# Substitutions in a minibinder against BgtE-20051

The binder covered a patch of strands and adjoining loops on BgtE-20051, a protein from the powdery mildew fungus Blumeria graminis. This surface mixed aliphatic and aromatic side chains with exposed backbone and some polar groups. The 87-residue design met it with its N-terminal loop and helices 1 and 3. All structures and effects on binding described here were computed, and none was measured.

Target sequence: MKFIHFTKATTILSLFTSLCATQAVNDGYAMFNCHGVIFYSESVFASAAKAHSLTLGQVNHYPIEIISSTFSGQSPHRLFPMVLDTEVYQGGPLSYFFVVVDRNGREQGLVFNTQNGYQPCQLIL

Starting binder sequence: QNNRFPSPEDKIALMEEHMEEVKNESPKVYEQMQKEKEKFLKFVEDVEKNGGSSMSEEEIQREMNKYYQPFMKVYMKFLQEQEAKQQ

The two are predicted to dock like this:
């Protein structure tokens, strides 16, 4: 039995109202589970915006362009590094987590880079 | 359960998997990872002893994420260093 079923809809609505008014200016809601690391919506959307708006390679060789048939949206896609916590990558050491955007800038999820390629992170519902 | 919040057990299993990867490649990073894992385990132990009675589930998950992040930062530094050596 998960805490999610009954209180989820009510709690989400209350948290959204509170987040807009009092609490979550910097974080947003828990959006992705990446190998046990939680990424919050403000960081995800801010990073996706950078992935789309920057010139390829502008920040320490990122964003990069990829061709992928595994992501929804329109190819080509771009990857931009995620930084743990709520920051947006500005250079320096890379995480192995990346936000993916399609050619129209629509966020298509997060991935982590493994020896077996890019594996998707799990959207938290 | 693909869409669930990761449990402490899920995080511990991932930590152990990552430490095994690093163990023979970088003893220095391995030691740093072990120190961060110990801090995480201490937090889990403290929550279990107190039964979580003073913290909501949401509060516990946010704190657990904070204790997990330093471990992952050390691991990601290792991955970055390995990628740079291959260039």
């Amino acid at each position: 039995m998960k805490f999610i079923h009954f209180t989820k809809a009510t709690t989400i609505l209350s948290l959204f109202t509170s987040l807009c008014a009092t609490q979550a200016v910097n974080d947003g809601y828990a959006m992705f589970n990446c190998h046990g690391v939680i990424f919050y919506s403000e960081s995800v959307f801010a990073s996706a915006a950078k992935a789309h708006s920057l010139t390829l390679g502008q920040v320490n060789h990122y964003p990069i362009e990829i061709i992928s048939s595994t992501f929804s949206g329109q190819s080509p896609h771009r990857l931009f590094p995620m930084v743990l916590d709520t920051e947006v990558y500005q250079g320096g050491p890379l995480s192995y987590f990346f936000v993916v955007v399609d050619r129209n800038g629509r966020e298509q999820g997060l991935v982590f880079n493994t020896q077996n390629g890019y594996q998707p992170c799990q959207l938290i519902l | 359960q693909n869409n669930r919040f990761p449990s402490p057990e899920d995080k511990i299993a991932l930590m152990e998997e990552h430490m095994e990867e690093v163990k023979n490649e970088s003893p220095k990073v391995y030691e740093q990872m072990q120190k961060e894992k110990e801090k995480f385990l201490k937090f889990v132990e403290d929550v279990e002893k107190n039964g979580g009675s003073s913290m909501s589930e949401e509060e516990i998950q946010r704190e657990m994420n904070k204790y997990y992040q330093p471990f992952m930062k050390v691991y990601m530094k290792f991955l970055q260093e390995q990628e740079a050596k291959q260039q």

Each step was applied to the incumbent, the best design up to that point, and compared with it. Residues belong to the binder unless labelled as the target's.

## Step 1: L14E/Y68L

L14 in helix 1 rested on target H35. Y68 in helix 3 hydrogen-bonded to the backbone of target H35 and lay against target H35, G36 and V37. The variant was expected to be a weaker binder, and no reliable pose emerged. Leucine lacks tyrosine's hydroxyl and glutamate puts a charge at a nonpolar contact, so either could have been responsible.

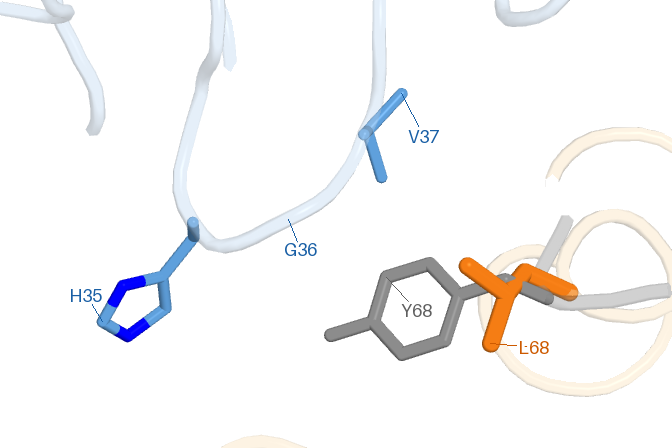
Y68L near target H35, G36 and V37, with the old side chain gray, the new one orange and target residues blue. The close-ups each come from a single predicted structure, whose polar contacts are dashed; the description keeps to bonds found in a majority of the models.

## Step 2: N65F/Y68I

N65 in helix 3 touched target I38 and hydrogen-bonded to its backbone, while Y68 bonded to the backbone of target H35. The calculation disfavored the pair and could not place the variant with confidence. Neither new side chain can form these bonds, which suggested that hydrophobic bulk was a poor replacement.

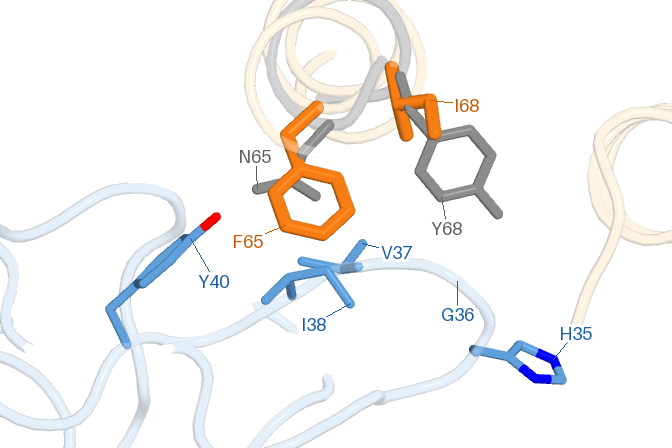
N65F/Y68I overlaid on the earlier pose, with target H35 to I38 and Y40.

## Step 3: N3I/P6K

In the N-terminal loop, N3 leaned on target L125, and P6 on target N33 and I38. The variant was predicted to bind more weakly, in an uncertain pose. Losing the rigid proline may have loosened the loop, although N3I could also have contributed.

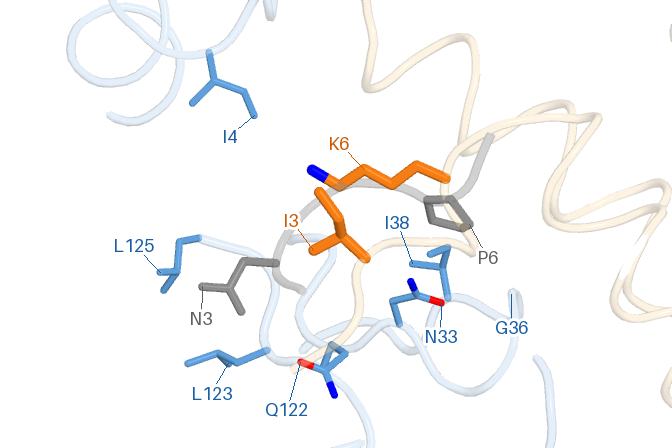
N3I/P6K overlaid on the earlier pose, near target N33, I38 and L125.

## Step 4: E57Y/N65K

E57 in helix 3 had no persistent target contact, whereas N65 bonded to the backbone of target I38. This combination was disfavored by the calculation and lacked a dependable pose. Lysine may be too long and flexible to reproduce the short amide's bond.

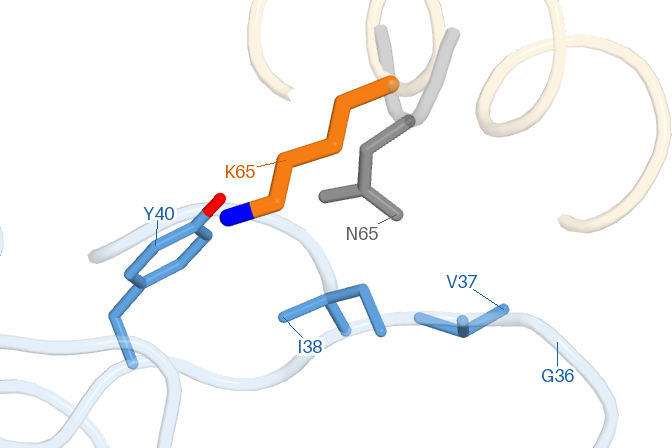
N65K overlaid on the earlier pose, with target G36, V37, I38 and Y40.

## Step 5: E57K/N65F

The same positions were changed, E57 without a regular partner and N65 against target I38. Weaker binding was predicted, with the placement unresolved. Every N65 replacement had now lost, consistent with a need for its amide, though none was tested alone.

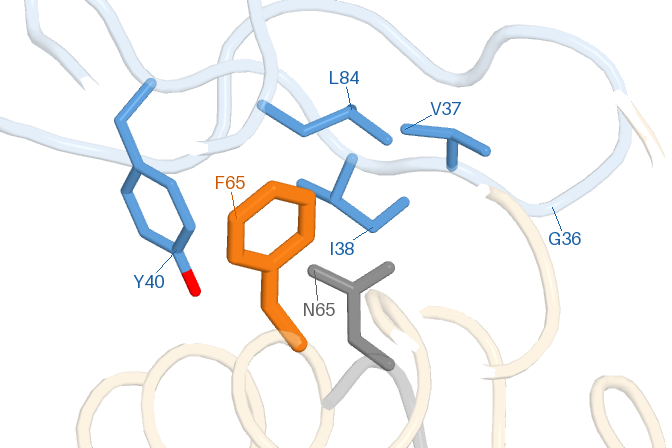
N65F beside target G36, V37, I38, Y40 and L84.

## Step 6: K11W/Q61K

K11 in helix 1 hydrogen-bonded to the backbone of target G36, and Q61 in helix 3 made no lasting contact. The variant was expected to be a much stronger binder and became the incumbent.

W11 kept the hydrogen bond and also lay against target G36, while K61 remained unengaged. The pose shifted, and L14 lost its packing on target H35. N2 and R4 gained backbone-mediated hydrogen bonds with target N33, and the backbone of N3 bonded to that of target L125. An indole can donate a hydrogen bond while covering the flat surface a glycine leaves exposed, making K11W the likelier cause, but it was not isolated.

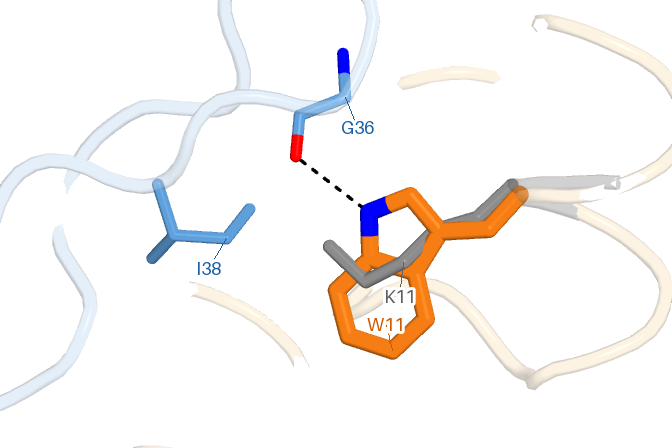
K11W with target G36 and I38, the old binder overlaid on the new pose.

## Step 7: E16D/L41V

Neither E16 in helix 1 nor L41 in helix 2 regularly touched the target. Predicted binding was essentially unchanged, and the incumbent stayed. The shorter side chains also made no contact, as might be expected of conservative changes outside the interface.

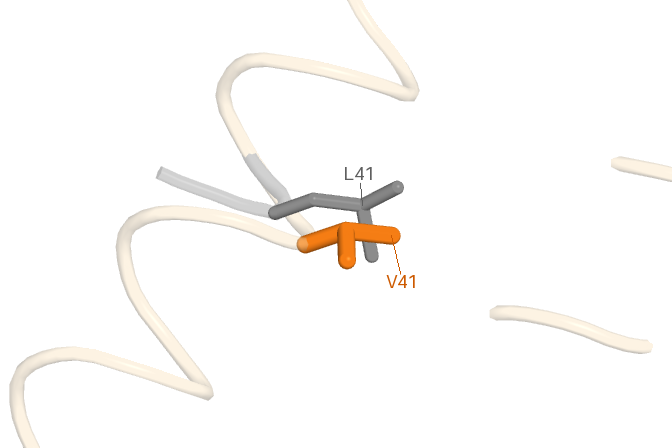
L41V, with no target residue close enough to be drawn.

## Step 8: E57D/R62Q

E57 had no stable partner. R62 in helix 3 formed a salt bridge with target D27, bonded to the backbone of target G28 and lay on target Y40. The calculation strongly disfavored the variant and found no convincing pose. Glutamine, being shorter and neutral, probably could not replace these interactions.

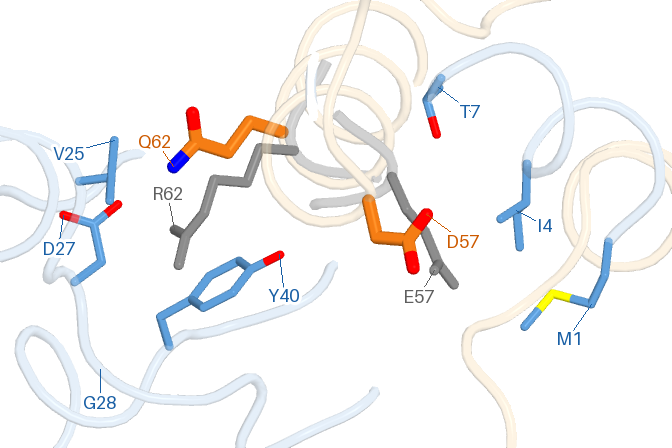
E57D/R62Q overlaid on the earlier pose, near target D27, G28 and Y40.

## Step 9: R4E/E58S

R4 made a backbone-mediated bond with target N33, and E58 in helix 3 grazed target Y40. The calculation favored neither the variant nor the incumbent, which was retained. In a shifted pose, E4 only brushed target N33 and I124, S58 brushed target V25, and N2 lost its bond to target N33. Those bonds therefore seemed dispensable.

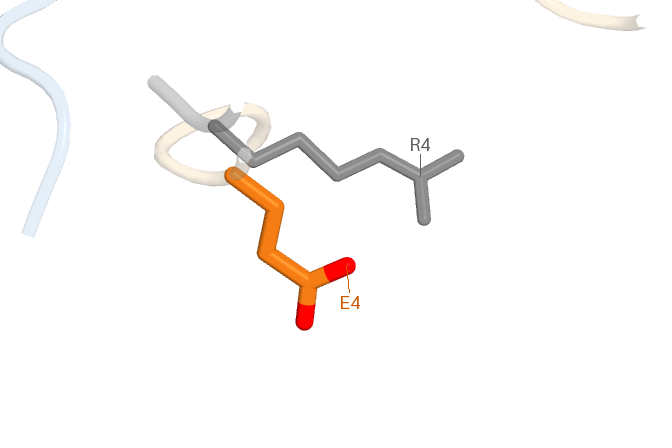
R4E, with no target residue close enough to be drawn.

## Step 10: V47A/R62K

V47 in helix 2 was away from the interface, and R62 engaged target D27, G28 and Y40. The variant was predicted to bind far more weakly. It adopted a different pose in which neither new residue held a contact. Lysine preserved the charge, so arginine's flat guanidinium group, with its several hydrogen-bond donors, probably mattered, although V47A may also have disturbed the fold.

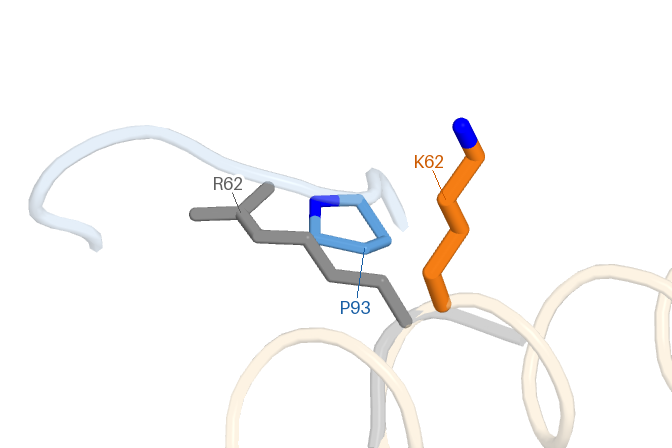
R62K near target P93, the old binder overlaid on the new pose.

## Step 11: W11R/E36H

W11 covered target G36 and bonded to its backbone, while E36 in helix 2 had no steady contact. A weaker binder was expected from this pair. R11 kept the bond but lost the packing. The shifted pose brought P6 onto target N33 and G36, and L14 onto target H35, evidently without compensating. This supported a role for the indole ring beyond hydrogen bonding.

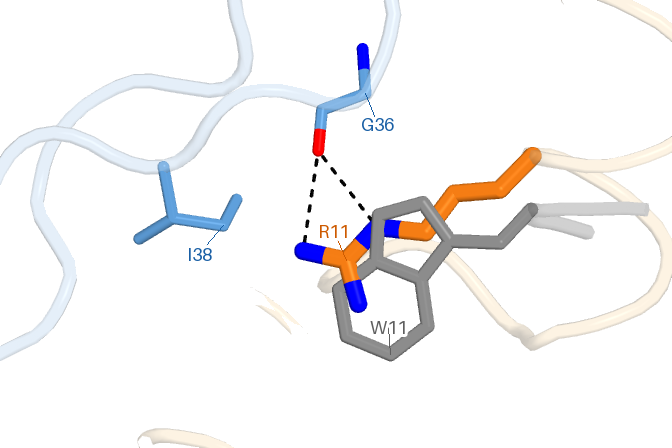
W11R beside target G36 and I38.

## Step 12: L14A/S53G

L14 now only skimmed target H35 and G36, and loop residue S53 skimmed target F6, T7 and T10. No appreciable change in binding was predicted, and neither substitution was kept. A14 stayed marginally in touch with target H35, and G53 made no contact. As the pose shifted, E21 bonded to target Q115, M72 met target F97 and Y75 met target F112, perhaps offsetting the lost bonds from N2 and R4 to target N33.

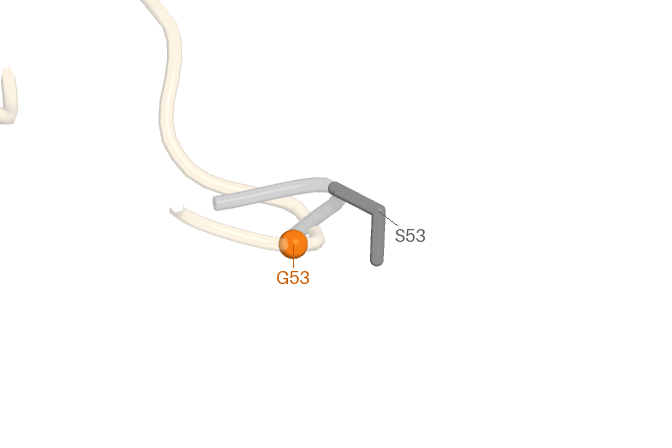
S53G, with no target residue close enough to be drawn.

## Step 13: F5W/H18L

F5 in the N-terminal loop sat on target A30 and I38, and H18 in helix 1 lightly touched target H35. The pair was heavily disfavored by the calculation. The pose moved, with W5 additionally reaching target Y40 and L18 settling on target H35. These added contacts did not explain the loss.

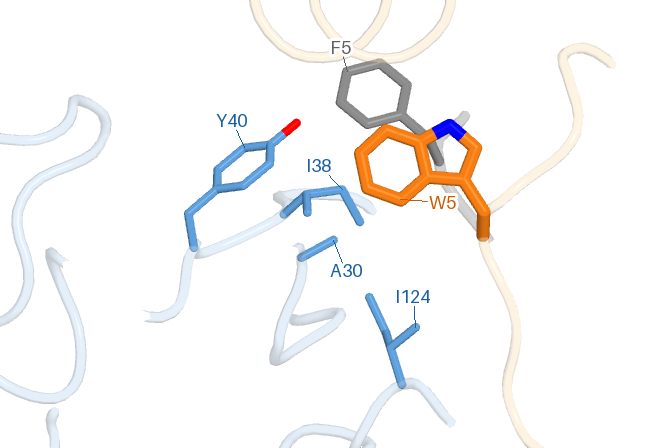
F5W with target A30, I38, Y40 and I124.

## Step 14: L14A/Q69G

L14 had slight contact with target H35 and G36. Q69 in helix 3 lay on target L84 and bonded to its backbone. The variant was expected to be a much weaker binder and had no trustworthy pose. Because L14A was tolerated in step 12, suspicion fell on glycine, which can destabilize a helix.

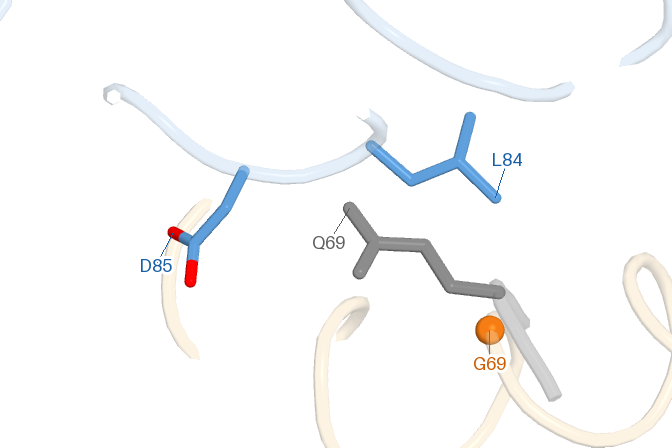
Q69G overlaid on the earlier pose, with target L84 and D85.

## Step 15: E48D/Y68R

E48 in helix 2 grazed target F3, while Y68 bonded to the backbone of target H35 and covered target G36 and V37. Far weaker binding was predicted, and the pose was indeterminate. Arginine can donate hydrogen bonds but, like leucine and isoleucine, probably could not match an aromatic ring bearing a fixed hydroxyl.

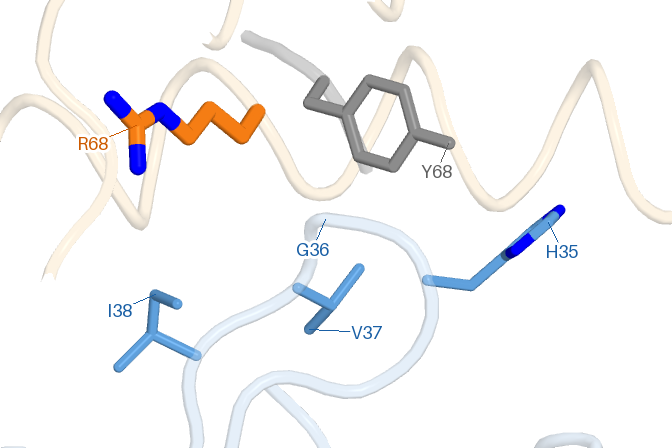
Y68R beside target H35, G36, V37 and I38.

## Step 16: N2L/Q69A

N2 in the N-terminal loop made a backbone-mediated bond with target N33, and Q69 touched and bonded to target L84. The variant was predicted to bind about as tightly as the incumbent, which remained. After a shift in pose, L2 brushed target N33 and Q122, A69 brushed target L84, and E9 met target F3. Tolerance of helix-friendly alanine suggested that step 14 reflected backbone flexibility more than a lost hydrogen bond.

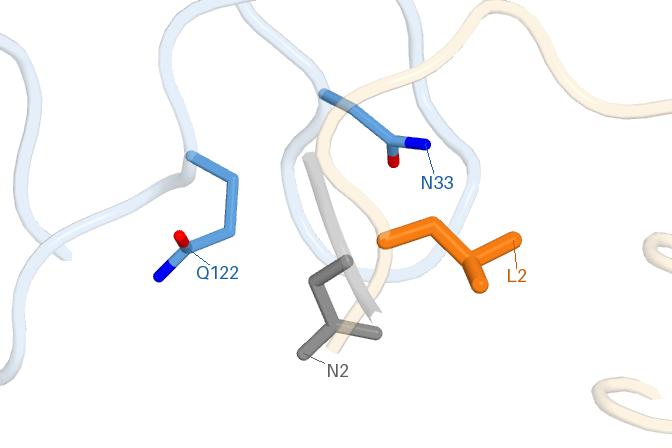
N2L near target N33 and Q122.

## Step 17: P6F/S56L

P6 rested on target I38, and loop residue S56 had no consistent contact. The calculation disfavored this variant. F6 lay on target N33 and G36 instead, L56 stayed unengaged, and L14 regained target H35. In the shifted pose, N2 and R4 lost their bonds to target N33, and N3 its bond to target L125. As in step 3, proline may have been needed to shape the loop.

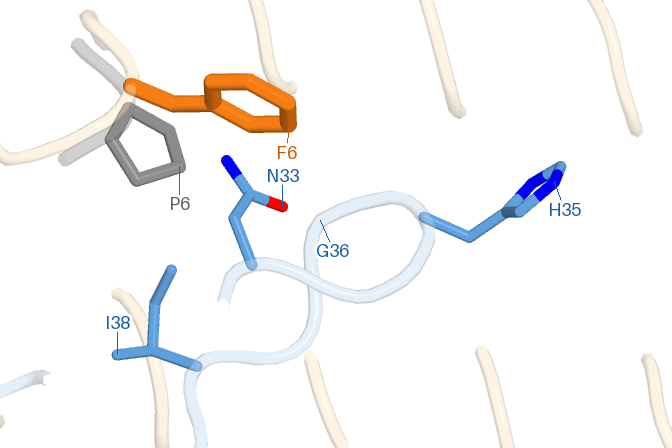
P6F with target N33, H35, G36 and I38.

## Step 18: N2L/K73Q

N2 bonded to target N33, and K73 in helix 3 leaned on target L84. The variant was predicted to bind more tightly and became the incumbent. L2 only grazed target N33 and Q122, while Q73 kept the contact with target L84. The pose shifted, adding a hydrogen bond from E21 to target Q115 and packing of Y75 on target F112.

A neutral side chain may suit the neighboring leucine better, but K73Q was not tested alone. The same new contacts had also appeared in step 12 without a net gain, so they were at most a partial explanation.

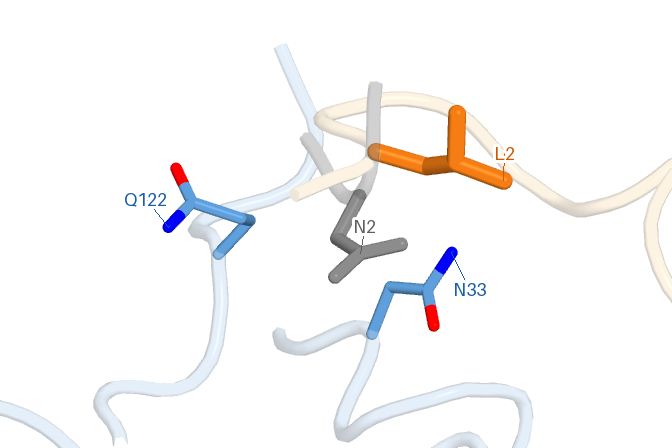
N2L near target N33 and Q122, the old binder overlaid on the new pose.

## Step 19: K39R/E57L

Neither K39 in helix 2 nor E57 in helix 3 held a target contact. The variant was expected to be a far weaker binder. R39 remained free, but L57 met target C20. The pose shifted, separating R4 from target N33, F5 from target A30 and E21 from target Q115. The new hydrophobic contact may have drawn the binder out of position.

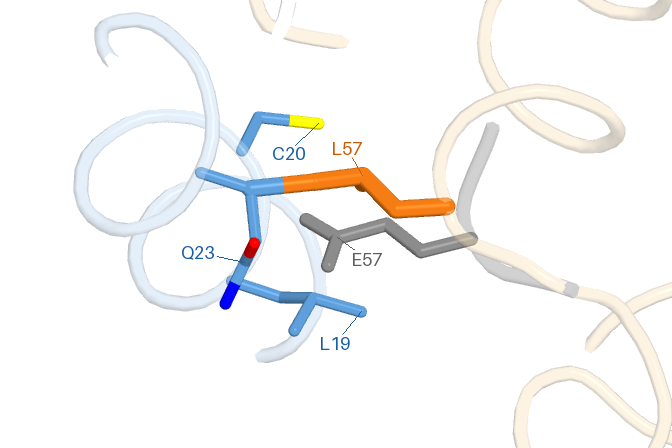
E57L near target L19, C20 and Q23, the old binder overlaid on the new pose.

## Final design and preferences of the target

The best design came from step 18 and carried N2L/K11W/Q61K/K73Q. It was predicted to bind far more tightly than the starting design, with a confidently modelled interface.

Final binder sequence: QLNRFPSPEDWIALMEEHMEEVKNESPKVYEQMQKEKEKFLKFVEDVEKNGGSSMSEEEIKREMNKYYQPFMQVYMKFLQEQEAKQQ

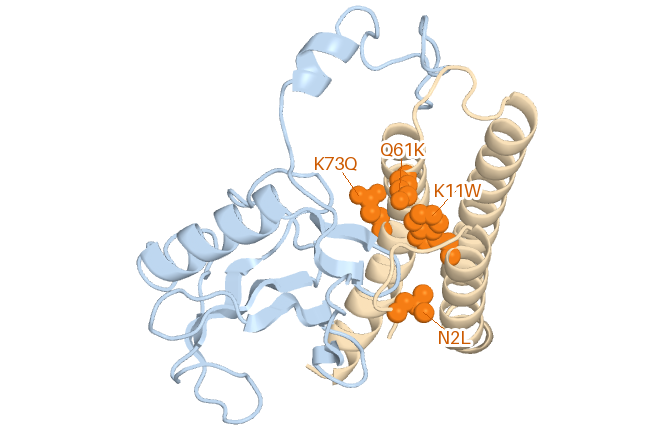
The final complex, with the target pale blue, the binder pale orange and side chains differing from the start as orange spheres.

The predictions favored side chains that both covered the target and hydrogen-bonded to its exposed backbone: tryptophan at 11 on target G36, asparagine at 65 on target I38, and tyrosine at 68 by target H35 to V37. They also favored arginine at 62 against target D27, G28 and Y40, and an N-terminal loop retaining F5 and P6 over target A30 and I38.

Near target L84, glutamine or alanine served at 69, and the best design had glutamine at 73. M72, Y75, M76 and L79, which were never varied, covered a largely hydrophobic area that included target V37, Y96, F97 and F112. Positions 2, 4, 16 and 41 appeared tolerant.

The calculation disfavored variants that replaced R62, N65, Y68 or P6, put glycine at 69, or combined F5W with H18L. Every variant that changed E57 also lost, although that residue had no steady contact. Because substitutions always came in pairs, these preferences for individual positions remain inferences.